# Design review: a nanobody against a DUF2147 protein

The target is a DUF2147 domain-containing protein from Flavobacteriaceae.

Target sequence: MNKIYVLFTLIIMSNLSLAQDEKLVGTWVGNDKEGILIKFIFDDEGYVTMVSDGVEFGGKKFDVNGISASMKYKTDQSVNPHKVNYLLKDLSGEYPTTTMGGVYQYINDNSIKFRINPNLGESYDRFVDEVDEDTFILKKE

Starting nanobody, numbered sequentially along the chain: QVQLQESGGGLVQPGGSLRLSCAASGTTRRLSYAGWYRQAPGKERELVASIPGNFAYVYAESVEGRFTISRDNVKNTLYLQMNSLKPEDTAMYYCRDLLSDSWGQGTQVTVSS

All structures and outcomes here come from computed predictions, not from measured binding.

## Round 1: F55V

F55V, in the binder's CDR2, gives a poorer predicted binder than the starting design. It replaces an aromatic ring with a small branched side chain. Neither design can be placed reliably on the target, so no contacts explain the drop. The starting design remains the running best.

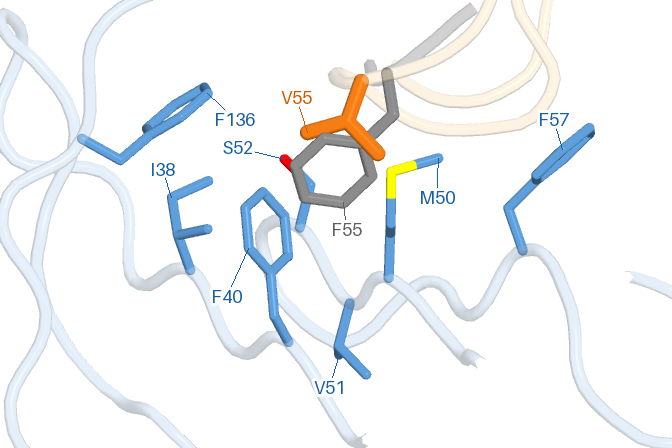
F55V, with the old side chain in gray, the new one in orange, and target residues including Phe40, Met50 and Phe57 in blue. The close-ups each come from a single predicted structure, whose polar contacts are dashed; some don't hold up in repeat predictions, and the text doesn't count them.

## Round 2: P52Y

With P52Y in CDR2, computed binding goes up sharply. The nanobody now takes a defined position, with its Tyr52 lying against target Phe57 and Val64 and hydrogen bonding to the backbone of target Asn65. Tyrosine plausibly suits this spot by offering both a ring for the hydrophobic surface and a polar tip, though removing proline may also free the loop. P52Y is carried forward.

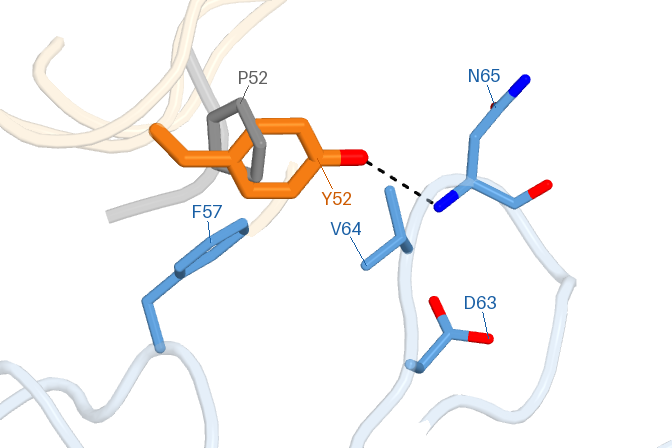
P52Y beside target Phe57, Asp63, Val64 and Asn65.

## Round 3: Y57A and L99F

Pairing Y57A in CDR2 with L99F in CDR3 is predicted to diminish binding greatly. In the running best, binder Tyr57 rests against target Pro118 and shares a backbone hydrogen bond with it, while binder Leu99 contacts target Val55. The mutant has no dependable placement. Losing one ring or adding the other could be responsible, and neither mutation is kept.

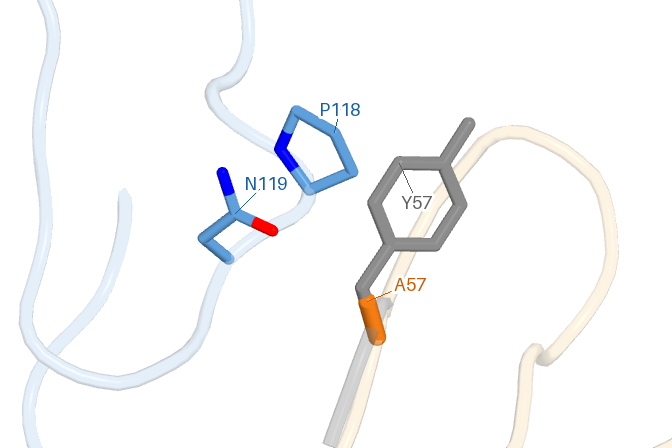
Y57A with target Pro118 and Asn119.

## Round 4: N54S and V58I

The CDR2 mutations N54S and V58I are together predicted to be neutral. Binder residue 54 switches its hydrogen bond from target Ser52 to Asp32 and stays against target Phe136. Binder Val58 only grazes target Val64 and Leu120, whereas the larger isoleucine settles against Leu120. The changes may each matter little, or they may cancel. The running best is unchanged.

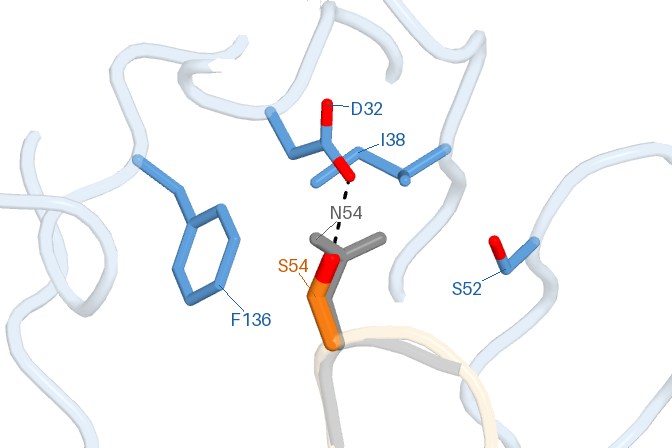
N54S among target Asp32, Ile38, Ser52 and Phe136.

## Round 5: Y57W

When Y57W is made alone, the modelled interface deteriorates. Binder Trp57 keeps both the backbone hydrogen bond and the packing that tyrosine has with target Pro118, so the contacts do not account for the decline. The larger ring finds no new partner, and Tyr57 stays.

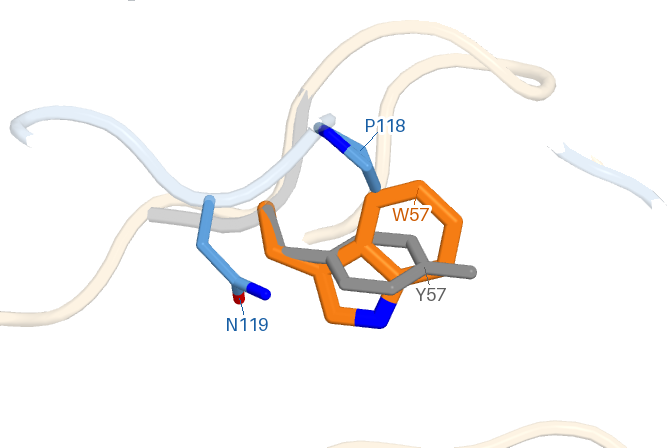
Y57W next to target Pro118 and Asn119.

## Round 6: N54S and Y57W

Combining N54S with Y57W yields a much poorer predicted binder. Binder Ser54 again bonds to target Asp32 in place of Ser52, and binder Trp57 holds on to target Pro118. Between them, binder Phe55 loses its contact with target Phe57. The drop exceeds that of Y57W alone, suggesting that serine adds a cost in this setting, perhaps by shifting the loop. Both mutations are discarded.

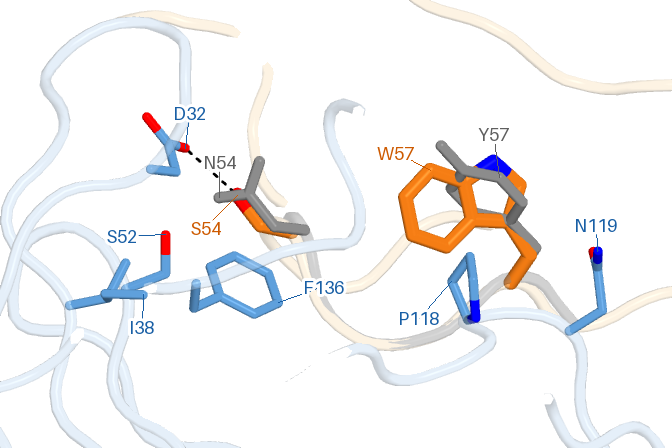
N54S and Y57W with target residues including Asp32, Ser52, Pro118 and Phe136.

## Round 7: Y59L and L99D

Y59L in CDR2 and L99D in CDR3 are jointly predicted to be strongly deleterious. Binder residue 59 gives up a faint contact with target Asn119, and binder Asp99 only brushes target Val55, which leucine covers more fully. Binder Ser32 gains a hydrogen bond to target Asp53, but binder Tyr33 loses its bond to the target Val55 backbone, and binder Phe55 leaves target Phe57.

A carboxylate may be unwelcome near the target's nonpolar Val55 and acidic Asp53, although its effect is not isolated. The running best still carries only P52Y.

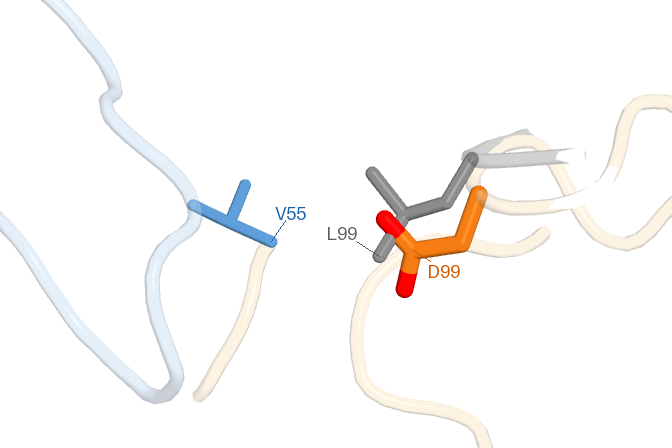
L99D near target Val55.

## Round 8: F55Y

F55Y sends computed binding down steeply. In the running best, binder Phe55 sits in a largely hydrophobic patch formed by target Ile38, Phe40, Met50, Val51, Ser52 and Phe57. With tyrosine, the nanobody's position becomes uncertain. The only addition is a hydroxyl at the ring's tip, which may clash or be buried without a partner. The mutation is not kept.

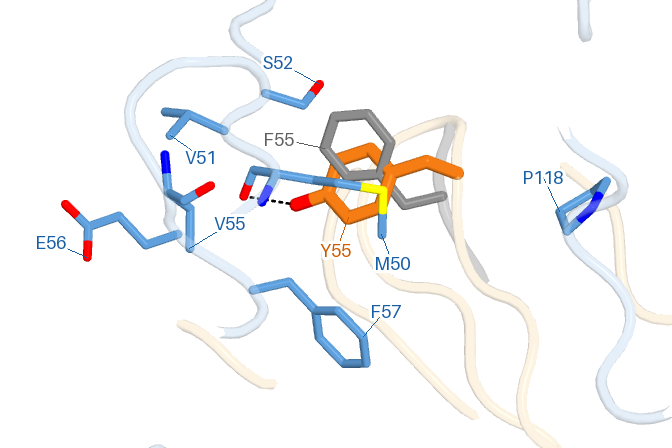
F55Y with target residues including Met50, Val51, Ser52 and Phe57.

## Round 9: A56Y

The CDR2 mutation A56Y makes a far poorer predicted binder. The methyl group of binder Ala56 lies against target Phe57, and with tyrosine there the model no longer settles on a binding mode. Binder Tyr52 and Phe55 contact the same target ring, so another large side chain probably cannot fit without rearrangement. Ala56 is retained.

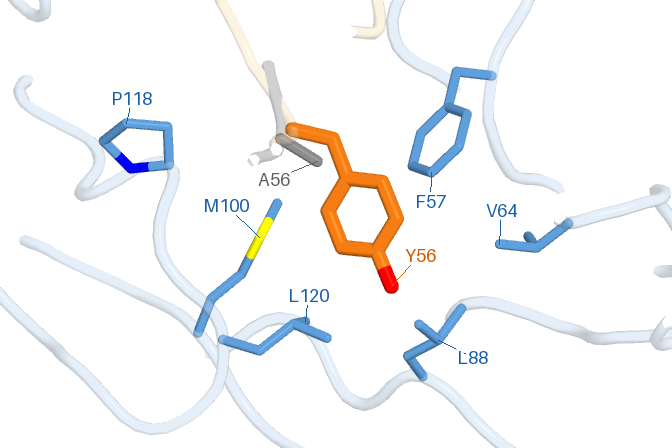
A56Y amid target residues including Phe57, Val64, Met100 and Leu120.

## Round 10: G53A and V58I

With G53A and V58I, both in CDR2, the modelled interface improves. Binder Gly53 has no consistent partner, while alanine lightly touches target Ser52. Binder Ile58 again makes firmer contact with target Leu120 than valine does. A hydrogen bond from binder Tyr37 to target Asn65 is lost.

Alanine may steady the loop while isoleucine adds hydrophobic contact. Since V58I is neutral alongside N54S and neither mutation here is tested alone, the credit belongs to the pair. Both join P52Y in the running best.

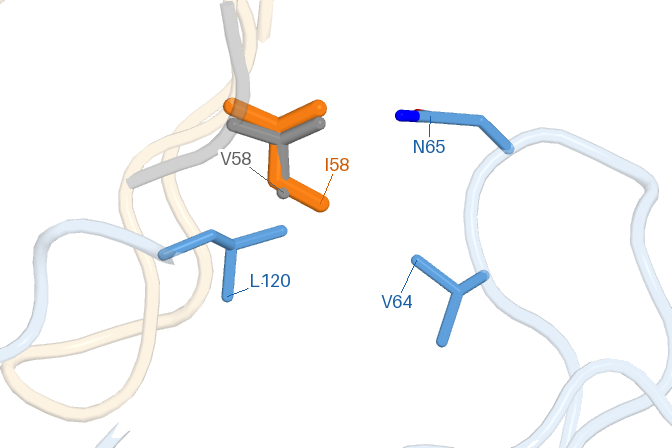
V58I with target Val64, Asn65 and Leu120.

## Round 11: S50T and Y57W

Adding S50T and Y57W to CDR2 leaves computed binding about the same. Binder Thr50 preserves serine's hydrogen bond to target Asn65, binder Trp57 preserves the contacts with target Pro118, and binder Ala53 gains contact with target Val55. Tryptophan's earlier cost is not apparent, so it may depend on the surrounding loop or be offset by threonine. Neither mutation is adopted.

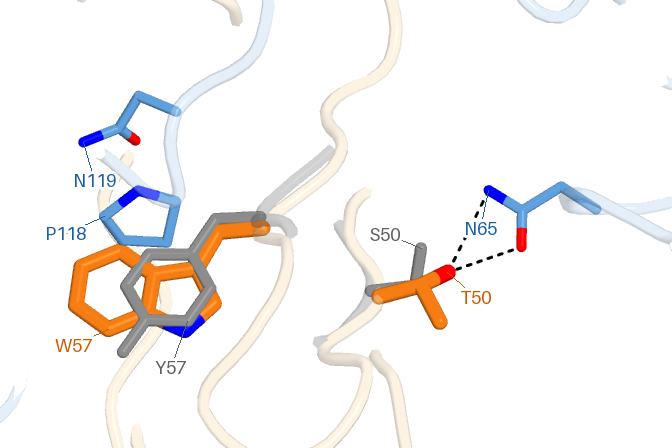
Y57W and S50T with target Asn65, Pro118 and Asn119.

## Round 12: S50P and F55L

S50P together with F55L is predicted to diminish binding. Binder Pro50 touches target Asn65 but lacks serine's hydrogen bond to it. Binder Leu55 stays on target Met50, Val51 and Ser52, exchanging target Phe40 for Val55. Binder Ala53 also reaches target Val55, and binder Asn54 gains hydrogen bonds to target Asp32 and Ser52.

The missing hydroxyl, proline's backbone constraint or leucine's different fit may outweigh these gains. The running best stands.

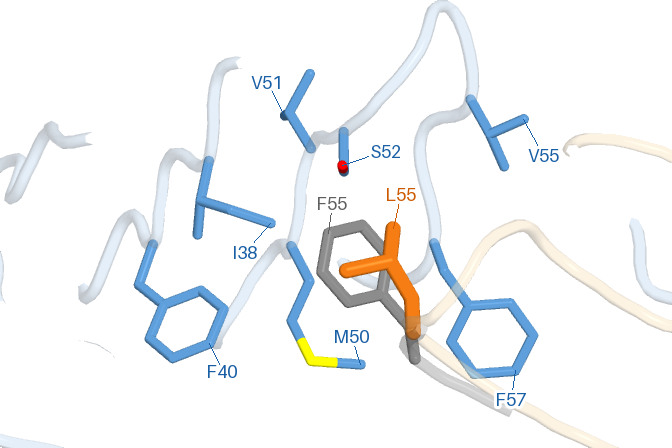
F55L among target residues including Phe40, Met50, Ser52 and Val55.

## Round 13: S50Y and Y52S

Under S50Y and Y52S, the modelled interface deteriorates severely. In the running best, binder Ser50 and Tyr52 both hydrogen bond to target Asn65, and the tyrosine ring covers target Phe57 and Val64. Swapping the two leaves the nanobody without a reliable placement. This fits the importance of Tyr52 suggested by round 2, though bulk at binder position 50 could also hurt. The swap is dropped.

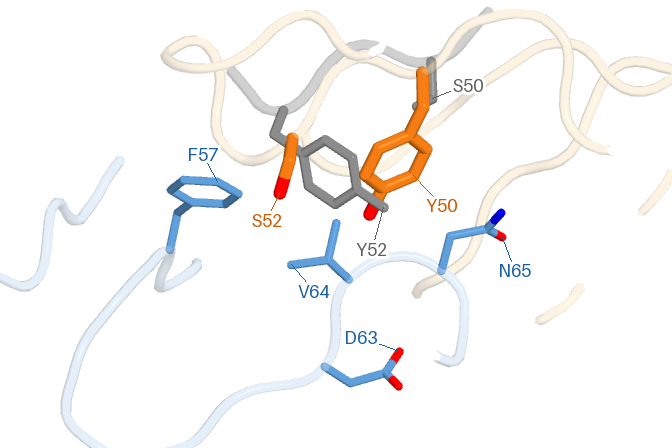
Y52S and S50Y beside target Phe57, Asp63, Val64 and Asn65.

## Round 14: N54S and A56W

N54S with A56W is predicted to be highly deleterious. Binder residue 54 trades contact with target Phe136 for a hydrogen bond to target Asp32. Binder Trp56 reaches target Met50, Phe62, Met71 and Met100 instead of alanine's partner, Phe57. Binder Tyr33 now meets target Phe57 and binder Tyr37 bonds to target Asn65, but binder Tyr52 loses its bond to that asparagine's backbone.

The tryptophan may win its contacts by displacing the loop, with serine possibly adding to the cost. Neither is carried forward.

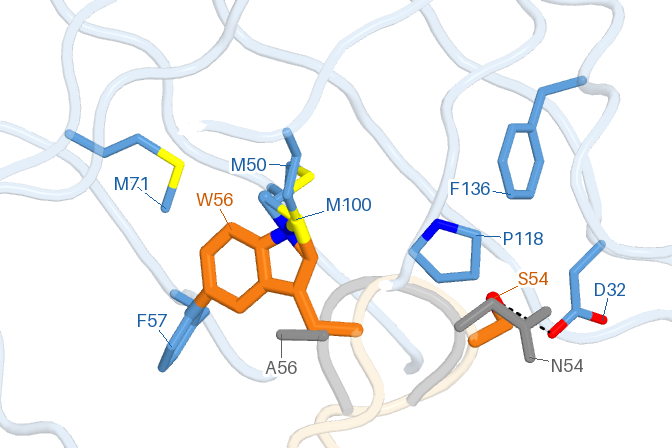
A56W and N54S with target residues including Asp32, Met50, Phe57, Met71 and Met100.

## Round 15: F55T and L99R

F55T and L99R together are predicted to boost binding. Binder Phe55 contacts target Phe40, Met50, Val51 and Ser52, of which threonine keeps only Met50. Binder Leu99 has no persistent partner at this stage, whereas arginine hydrogen bonds to the backbone of target Asp53.

Elsewhere, binder Tyr52 gains a bond to the target Asp63 backbone and loses one to target Asn65. Binder Ala53 settles against target Ser52 and Val55, and binder Arg30 loses its salt bridge with target Glu34. Arginine's charge may suit this acidic surface, and threonine may let CDR2 reseat, but their effects cannot be separated. Both enter the running best.

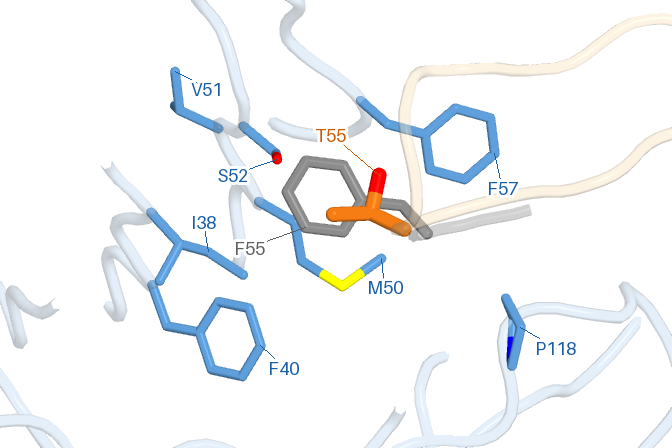
F55T with target residues including Phe40, Met50, Val51 and Ser52.

## Round 16: N54R and T55F

With N54R and the reversion T55F, computed binding goes down. Binder Asn54 hydrogen bonds to target Asp32 and Ser52; arginine instead forms a salt bridge with Asp32, contacts target Phe136 and bonds to the target Glu133 backbone. Binder Phe55 refills the hydrophobic patch, and binder Tyr52 and Arg99 gain contact with target Val64 and Gly54, respectively.

However, binder Tyr52 loses its bond to target Asp63, binder Tyr33 leaves target Val55, and binder Ala53 leaves target Ser52. Two bulky neighbors may pry the loop out of a better fit. Neither mutation is kept.

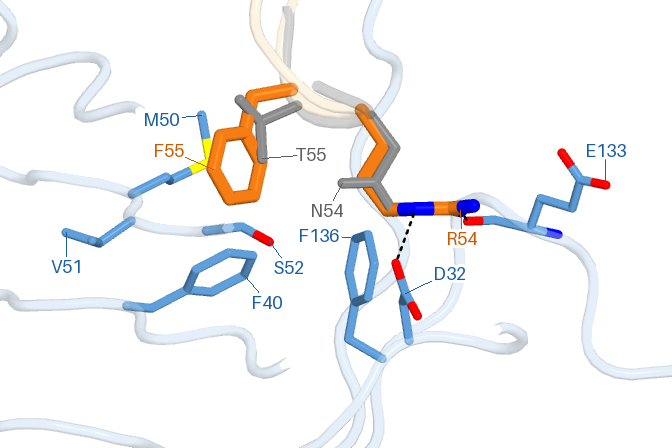
T55F and N54R with target residues including Asp32, Phe40, Met50, Glu133 and Phe136.

## The resulting design

The overall best comes from round 15 and carries P52Y, G53A, F55T, V58I and L99R. It is a far better predicted binder than the start, with a confidently modelled interface.

Final sequence: QVQLQESGGGLVQPGGSLRLSCAASGTTRRLSYAGWYRQAPGKERELVASIYANTAYIYAESVEGRFTISRDNVKNTLYLQMNSLKPEDTAMYYCRDLRSDSWGQGTQVTVSS

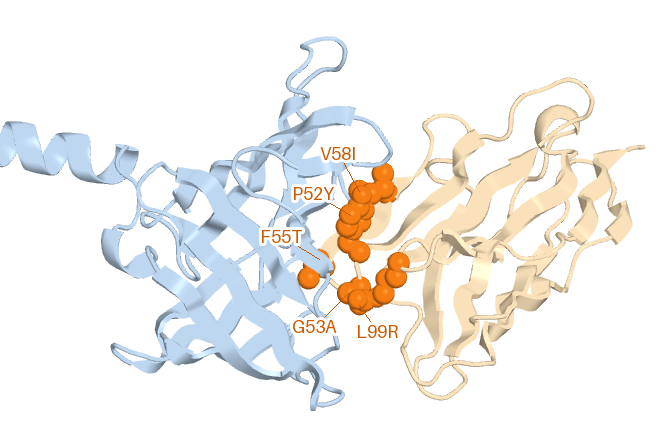
The whole final complex, with the target in pale blue, the binder in pale orange and side chains that differ from the start as orange spheres.

## What this target wants from a binder

The predictions favor a CDR2 that covers the hydrophobic strand residues Met50, Val55 and Phe57 of the target and hydrogen bonds around them. Tyrosine at binder position 52 has the clearest support, with a large predicted gain from a single mutation.

Around it, the models favor small side chains at binder positions 53 and 56, and an aliphatic one at 58 against target Phe57 and Leu120. Compact polar residues serve the edges: binder Ser50 meets target Asn65, and binder Asn54 meets target Asp32 and Ser52. Binder Tyr57 pairs its backbone with target Pro118 and Leu120, and tryptophan there offers no predicted advantage. Binder Thr55 and Arg99 are supported as a pair.

The target's acidic Asp53 is engaged by basic and polar binder residues, namely Arg30, Ser32 and Arg99. From the binder's framework, Leu47 reaches target Asn65 and Asn73 reaches target Glu34.

The predictions argue directly against tyrosine at binder position 55 or 56, and against valine at 55 in the starting design. Paired mutations also cast doubt on removing the ring at 52 or 57, and on proline or tyrosine at 50, arginine at 54, tryptophan at 56 and aspartate at 99. Extra contacts from a larger side chain do not ensure better computed binding, particularly when Tyr52 loses a hydrogen bond to the target's backbone.